# Side-chain swaps in a minibinder against Cas6/Cse3/CasE

The starting design is a 78-residue minibinder that lays two helices and a C-terminal loop against a surface made largely of β-strands. That surface belongs to the type I-E CRISPR-associated protein Cas6/Cse3/CasE from Corynebacterium.

Starting design: MTEKERLVEAFKNVNRALAALKRKAGTGEEVEVETVKGKKYRLKATKEIYRKYRRKFQKVLREIREAFRDPDAELWEQ

Target: MSVEVHLSKIPAHSLLSGNNDHARHAWDINSPTFRHRAVMSLFGALSGKSVRKEANILFRLDTLPGQAPFFLVQSSVAPENIDKFDGALTKHITLPELQHGTTVSFRITVNAVKRRTVESGGKKRVQVTPVPIEIDEDSDDTTVYSQNLEMWLSNKLAGALHGVEITNHVREVLQDAPRTKSGMTLQLDTIDGIGIVESPEKLGTFLLEGVGREKAYGCGFLTVRALS

All structures and binding changes described here are computed predictions, not measurements.

From the binder's first helix, V8 rests on target T103 and L227, and F11 on T103, E165, I194 and I196. The second helix gathers R54, F57 and L61 around target E165 and sets I64 against I194. In the loop, binder D70, P71 and D72 lie by target R107, while W76 reaches the target strands that carry L7 and K91. Each mutant makes one swap in the running best, which at first is the starting design.

## 1. K12->E

The swap K12->E, in the first helix, is predicted to boost binding greatly. The lysine only grazes target G101, T103 and S228, whereas the glutamate lies against T103 and forms a hydrogen bond with it. A carboxylate is a good acceptor for a threonine hydroxyl, so the swap probably turns a loose side chain into an anchor. This mutant becomes the running best.

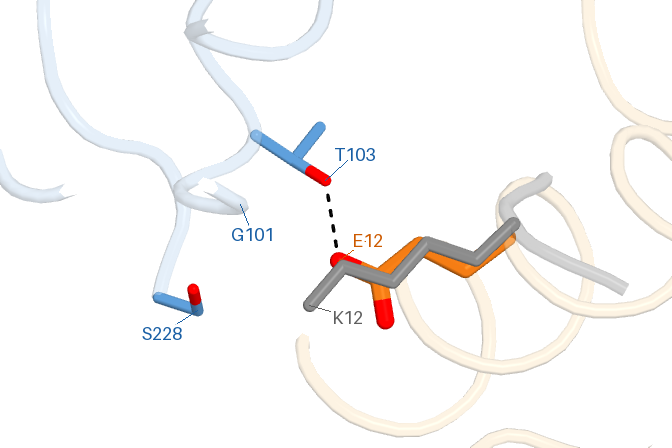
K12->E beside target G101, T103 and S228, with the old side chain in gray, the new one in orange and target residues in blue. Only one of the repeated predictions is pictured each time, with dashes for its possible hydrogen bonds; a bond that most other predictions lack is treated as absent in the text.

## 2. D72->N

With D72->N in the loop, the mutant is predicted to bind more weakly. The aspartate forms salt bridges with target R60 and R107 and a hydrogen bond with T223, although it sits near the target's acidic D62. Asparagine instead makes hydrogen bonds to R60 and D62, and binder D70 loses its links to target R107 and R225. Pairing with the arginines seems to be worth more than relief from the nearby like charge.

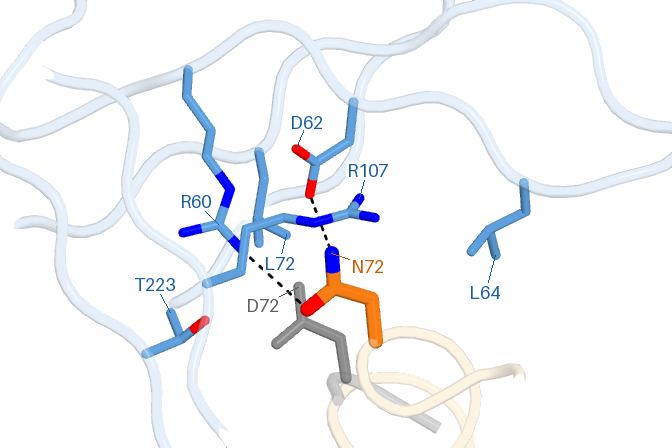
D72->N among target R60, D62, R107 and T223.

## 3. A73->S

A73->S is expected to reduce affinity. This loop alanine hardly reaches target R225, and serine makes only glancing contact with R225 and L64. Nearby, binder D72 settles against target R107, but the backbone hydrogen bond from binder D70 to R225 disappears. The added hydroxyl may disturb the loop without finding a partner of its own.

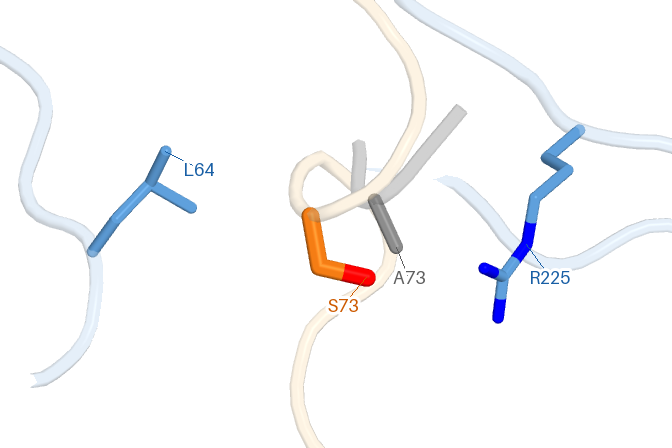
A73->S near target L64 and R225.

## 4. K47->F

In the second helix, K47->F is predicted to diminish binding. Neither the lysine nor the phenylalanine keeps a consistent contact with the target, so the contacts do not explain the loss.

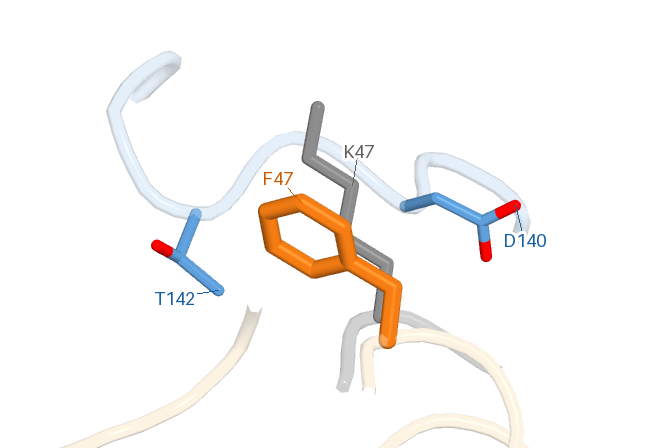
K47->F shown with target D140 and T142.

## 5. D72->Y

The D72->Y mutant is predicted to bind far more weakly than the running best. Tyrosine leans on target T223 but gives up the aspartate's hydrogen bond there and its salt bridges to R60 and R107. Binder P71 also parts from target D192, and binder V8 from target T103. A bulky, neutral ring appears to be a poor substitute for a compact charge beside two arginines.

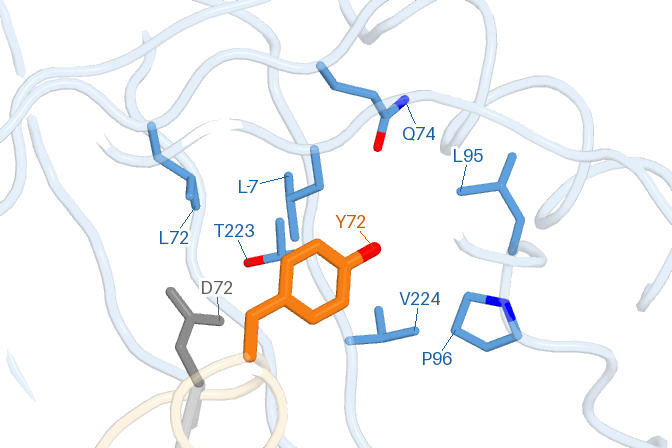
D72->Y with target L7, L72, T223 and V224.

## 6. P71->W

A large drop in affinity is expected from P71->W. The loop proline nestles against target S105, F106, R107 and D192, while tryptophan lies on T223 and R225 instead. Next to it, binder D70 loses its salt bridge to target R107 and its backbone hydrogen bond to R225. The indole is probably too large for the proline's site, and the loop may also miss proline's restraint on the backbone.

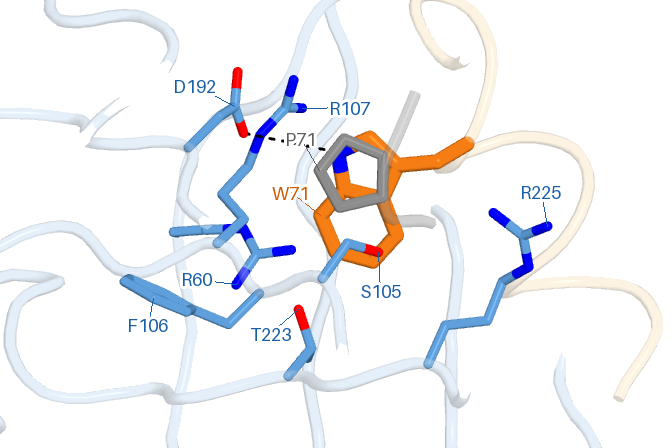
P71->W amid target S105, F106, R107, D192, T223 and R225.

## 7. A73->M

Lengthening a loop side chain through A73->M is predicted to diminish binding. Where alanine only brushes target R225, methionine reaches target P65, which binder D70 now touches too. As with serine, however, the backbone hydrogen bond between D70 and target R225 is gone. Both results suggest that this loop arrangement is best served by a very small side chain, even when a larger one adds contact.

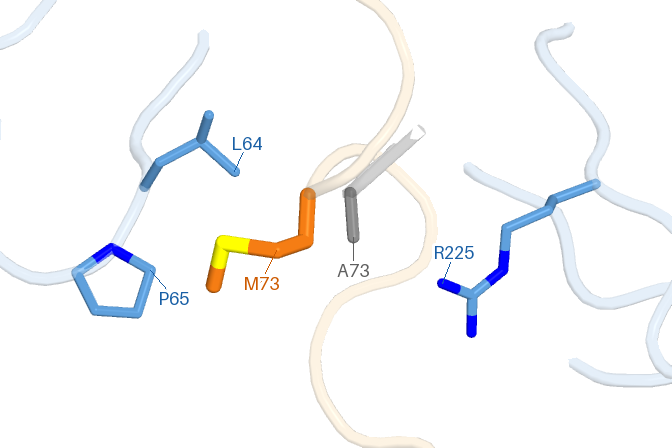
A73->M next to target L64, P65 and R225.

## 8. W76->T

W76->T, near the end of the loop, is expected to reduce affinity sharply. Tryptophan spans target L7, S8 and K9 on one strand and L89, T90 and K91 on another, with a backbone hydrogen bond to K91. Threonine rests only on target L72. Binder L75 takes up a backbone bond to K91, but this apparently cannot make up for the broad surface that the ring covers.

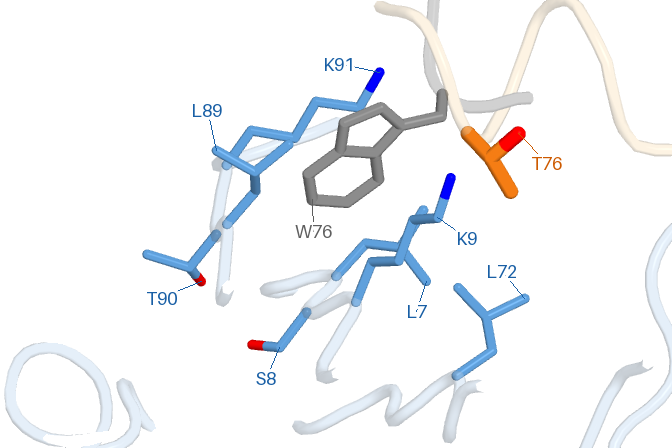
W76->T with target L7 to K9, L72 and L89 to K91.

## 9. K47->L

Weaker binding is predicted for K47->L. Leucine, like lysine, has no lasting contact with the target from this helical position, which leaves the cause uncertain. Since both hydrophobic replacements fare worse, the positive charge may help through longer-range attraction to acidic target residues such as D140.

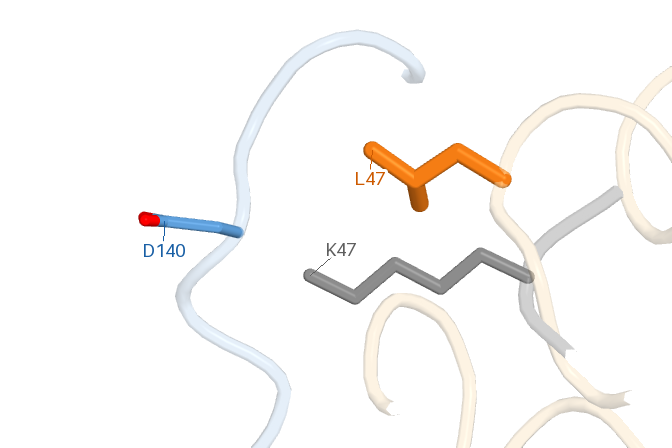
K47->L shown with target D140.

## 10. W76->S

The mutant carrying W76->S is predicted to bind much more weakly. The swap removes the ring that covers the target strands around L7 and K91, and the resulting pose is too uncertain for serine's contacts to be described. Together with the threonine result, this suggests that a small polar side chain cannot secure the end of the loop.

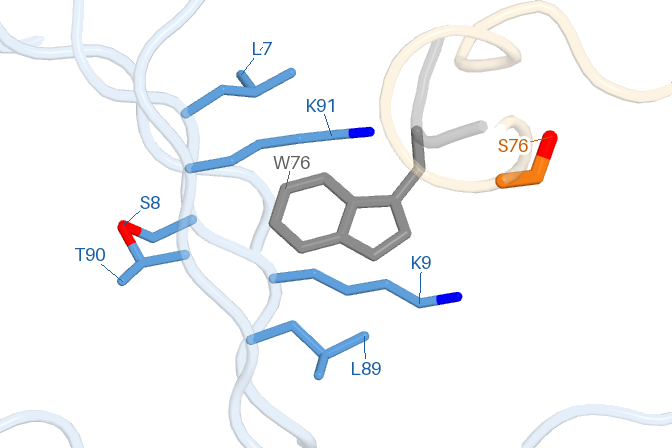
W76->S with target L7 to K9 and L89 to K91.

## 11. E12->N

Back in the first helix, E12->N is expected to reduce affinity. Asparagine keeps the hydrogen bond to target T103 but lacks the glutamate's close packing there, and binder F11 loses touch with target I196. The hydrogen bond alone therefore seems insufficient. Glutamate's extra length, its charge or both may matter, and E12 stays in the running best.

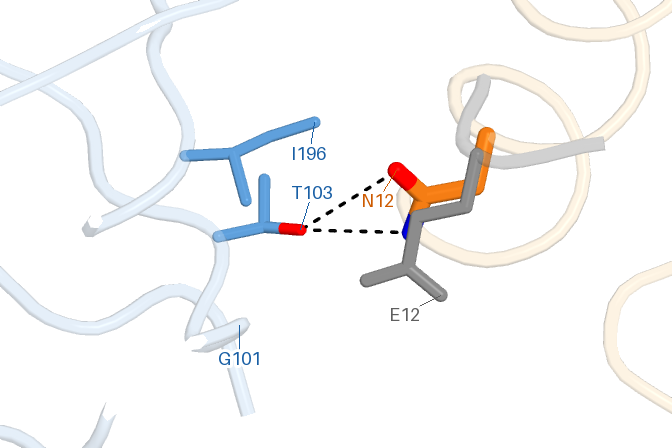
E12->N near target G101, T103 and I196.

## 12. P71->L

P71->L is predicted to diminish binding severely. Leucine leaves the proline's site on target S105, F106, R107 and D192 and meets L227 instead. Binder D70 again loses its polar links to target R107 and R225. Two different hydrophobic replacements both miss the site, which points to proline's compact shape and constrained backbone as the useful features.

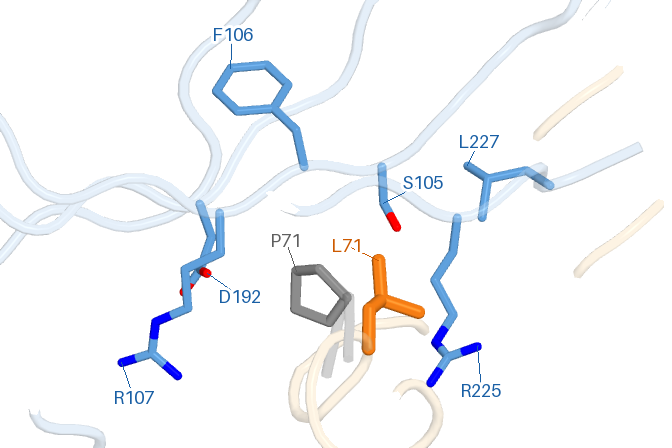
P71->L among target S105, F106, R107, D192 and L227.

## 13. D72->W

With D72->W, affinity is expected to fall steeply. Tryptophan makes extensive contact, covering target S105 to R107 and T223 to R225 and forming a hydrogen bond with D192. Yet the aspartate's salt bridges to target R60 and R107 vanish, as do binder D70's bonds to R107 and R225. Asparagine, tyrosine and tryptophan all remove the negative charge, so its loss is the likeliest common cause.

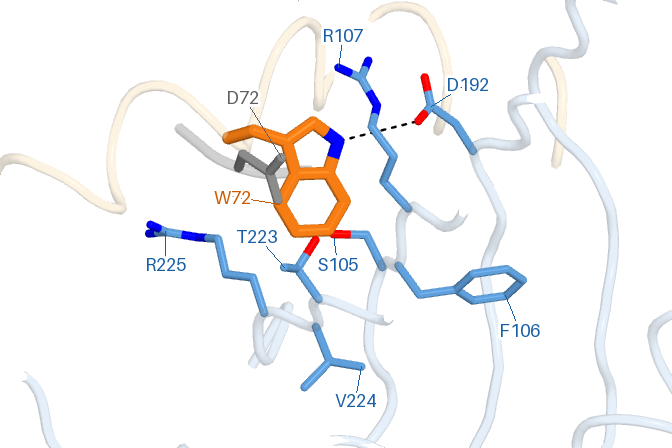
D72->W with target S105 to R107, D192 and T223 to R225.

## 14. Q58->R

Q58->R is predicted to leave binding essentially unchanged. Neither glutamine nor arginine engages the target steadily from this position in the second helix, which is consistent with a neutral result. The running best keeps Q58.

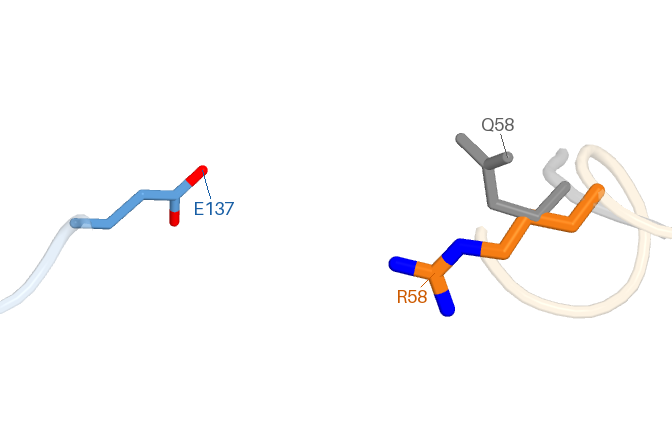
Q58->R shown with target E137.

## 15. D70->P

The loop swap D70->P is expected to enhance affinity greatly. Proline trades the aspartate's salt bridge to target R107 and backbone hydrogen bond to R225 for nonpolar contact with L64 and P65. Elsewhere, binder N15 gains a hydrogen bond to the backbone of target G163, and binder R54 a salt bridge to target E165. The backbone bond to target K91 passes from binder W76 to L75, while binder D72 loses its bridge to R107.

Consecutive prolines may stiffen the loop in a shape that seats the whole binder better. The D70 bonds lost in several poorer mutants thus appear to be replaceable. This mutant, with E12 and P70, becomes the running best.

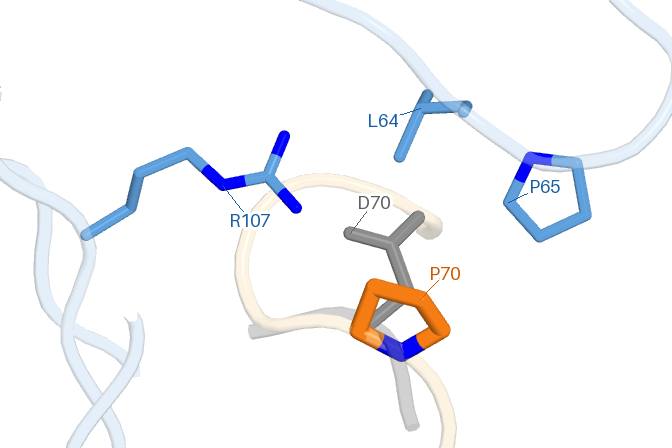
D70->P beside target L64, P65 and R107.

## 16. F11->I

Much weaker binding is predicted for F11->I in the first helix. Phenylalanine covers target T103, E165, I194 and I196, whereas isoleucine scarcely reaches I194. The second helix suffers too, as binder K47, L61 and I64 lose their contacts with target D140, E165 and I194, respectively. New salt bridges from binder K22 to target E150 and E165 do not compensate. The ring's reach probably helps to position both helices.

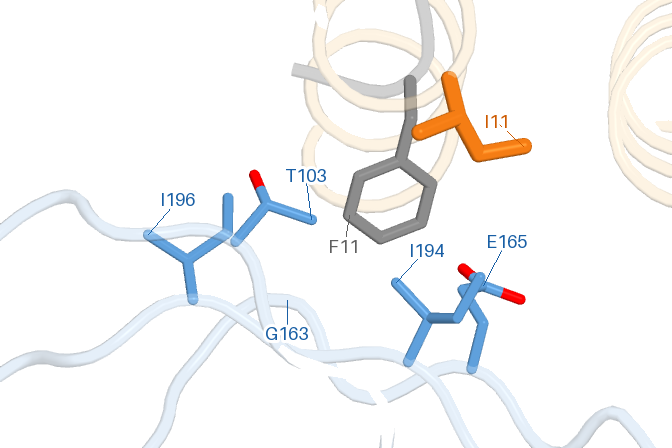
F11->I with target T103, E165, I194 and I196.

## 17. F57->M

The F57->M mutant is predicted to bind more tightly. Both side chains rest on target E165 from the second helix, so that contact does not explain the gain. Farther away, binder N15 now lies against target G163, and binder R69 forms a backbone hydrogen bond to target R225. Flexible methionine may let the binder settle more closely than the rigid ring allows. The swap is carried into the running best.

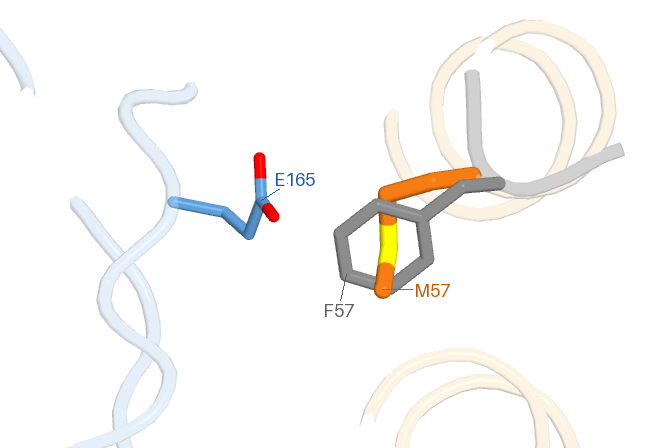
F57->M next to target E165.

## 18. W76->F

Affinity is expected to stay about the same with W76->F. Phenylalanine preserves the tryptophan's contacts with target L7, S8, K9, L89 and K91, missing only T90. In contrast to threonine and serine, a smaller aromatic ring seems to cover enough of these strands. With no clear gain, the running best retains W76.

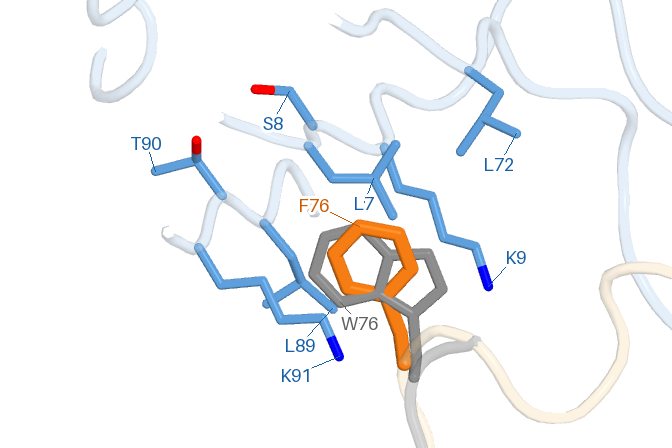
W76->F with target L7 to K9, L72 and L89 to K91.

## What the target wants from a binder

The best design in the series is mutant 17, which combines K12->E, D70->P and F57->M. It is predicted to bind far more tightly than the starting design, and its interface is modelled with confidence.

Final design: MTEKERLVEAFENVNRALAALKRKAGTGEEVEVETVKGKKYRLKATKEIYRKYRRKMQKVLREIREAFRPPDAELWEQ

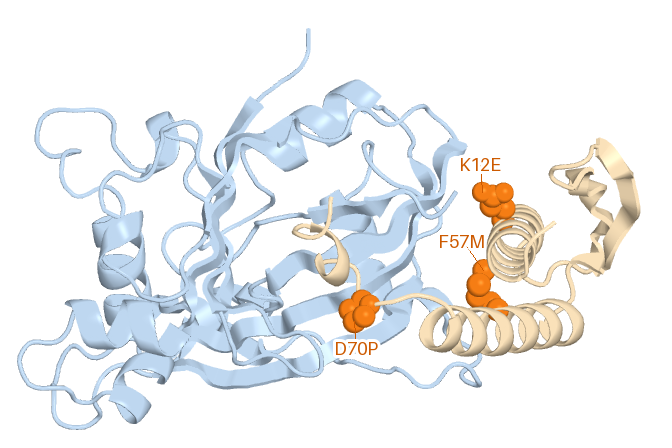
The final complex, with the target in pale blue, the binder in pale orange and the side chains that differ from the start as orange spheres.

The predictions favor two aromatic anchors on the binder. One is F11, on the patch around target I194 and I196. The other is tryptophan or phenylalanine at position 76, across the target strands bearing L7 and K91.

Along the helices, they favor glutamate at binder position 12, against target T103, and methionine at 57, against target E165. Basic side chains complement the target's acidic residues: in the final design, binder K47 pairs with D140, R51 with D138, and R54 with E150 and E165. In the binder's loop, the preferred pattern is proline at 70 against target L64 and P65, proline at 71 against F106, R107 and D192, aspartate at 72 paired with R60, and a small alanine at 73.

The largest predicted losses come from replacing either aromatic anchor with a smaller, nonaromatic residue or from placing bulky side chains at binder positions 71 and 72. Asparagine in place of E12 or D72, larger residues at 73 and hydrophobic residues at 47 cost less, but the predictions favor avoiding them too.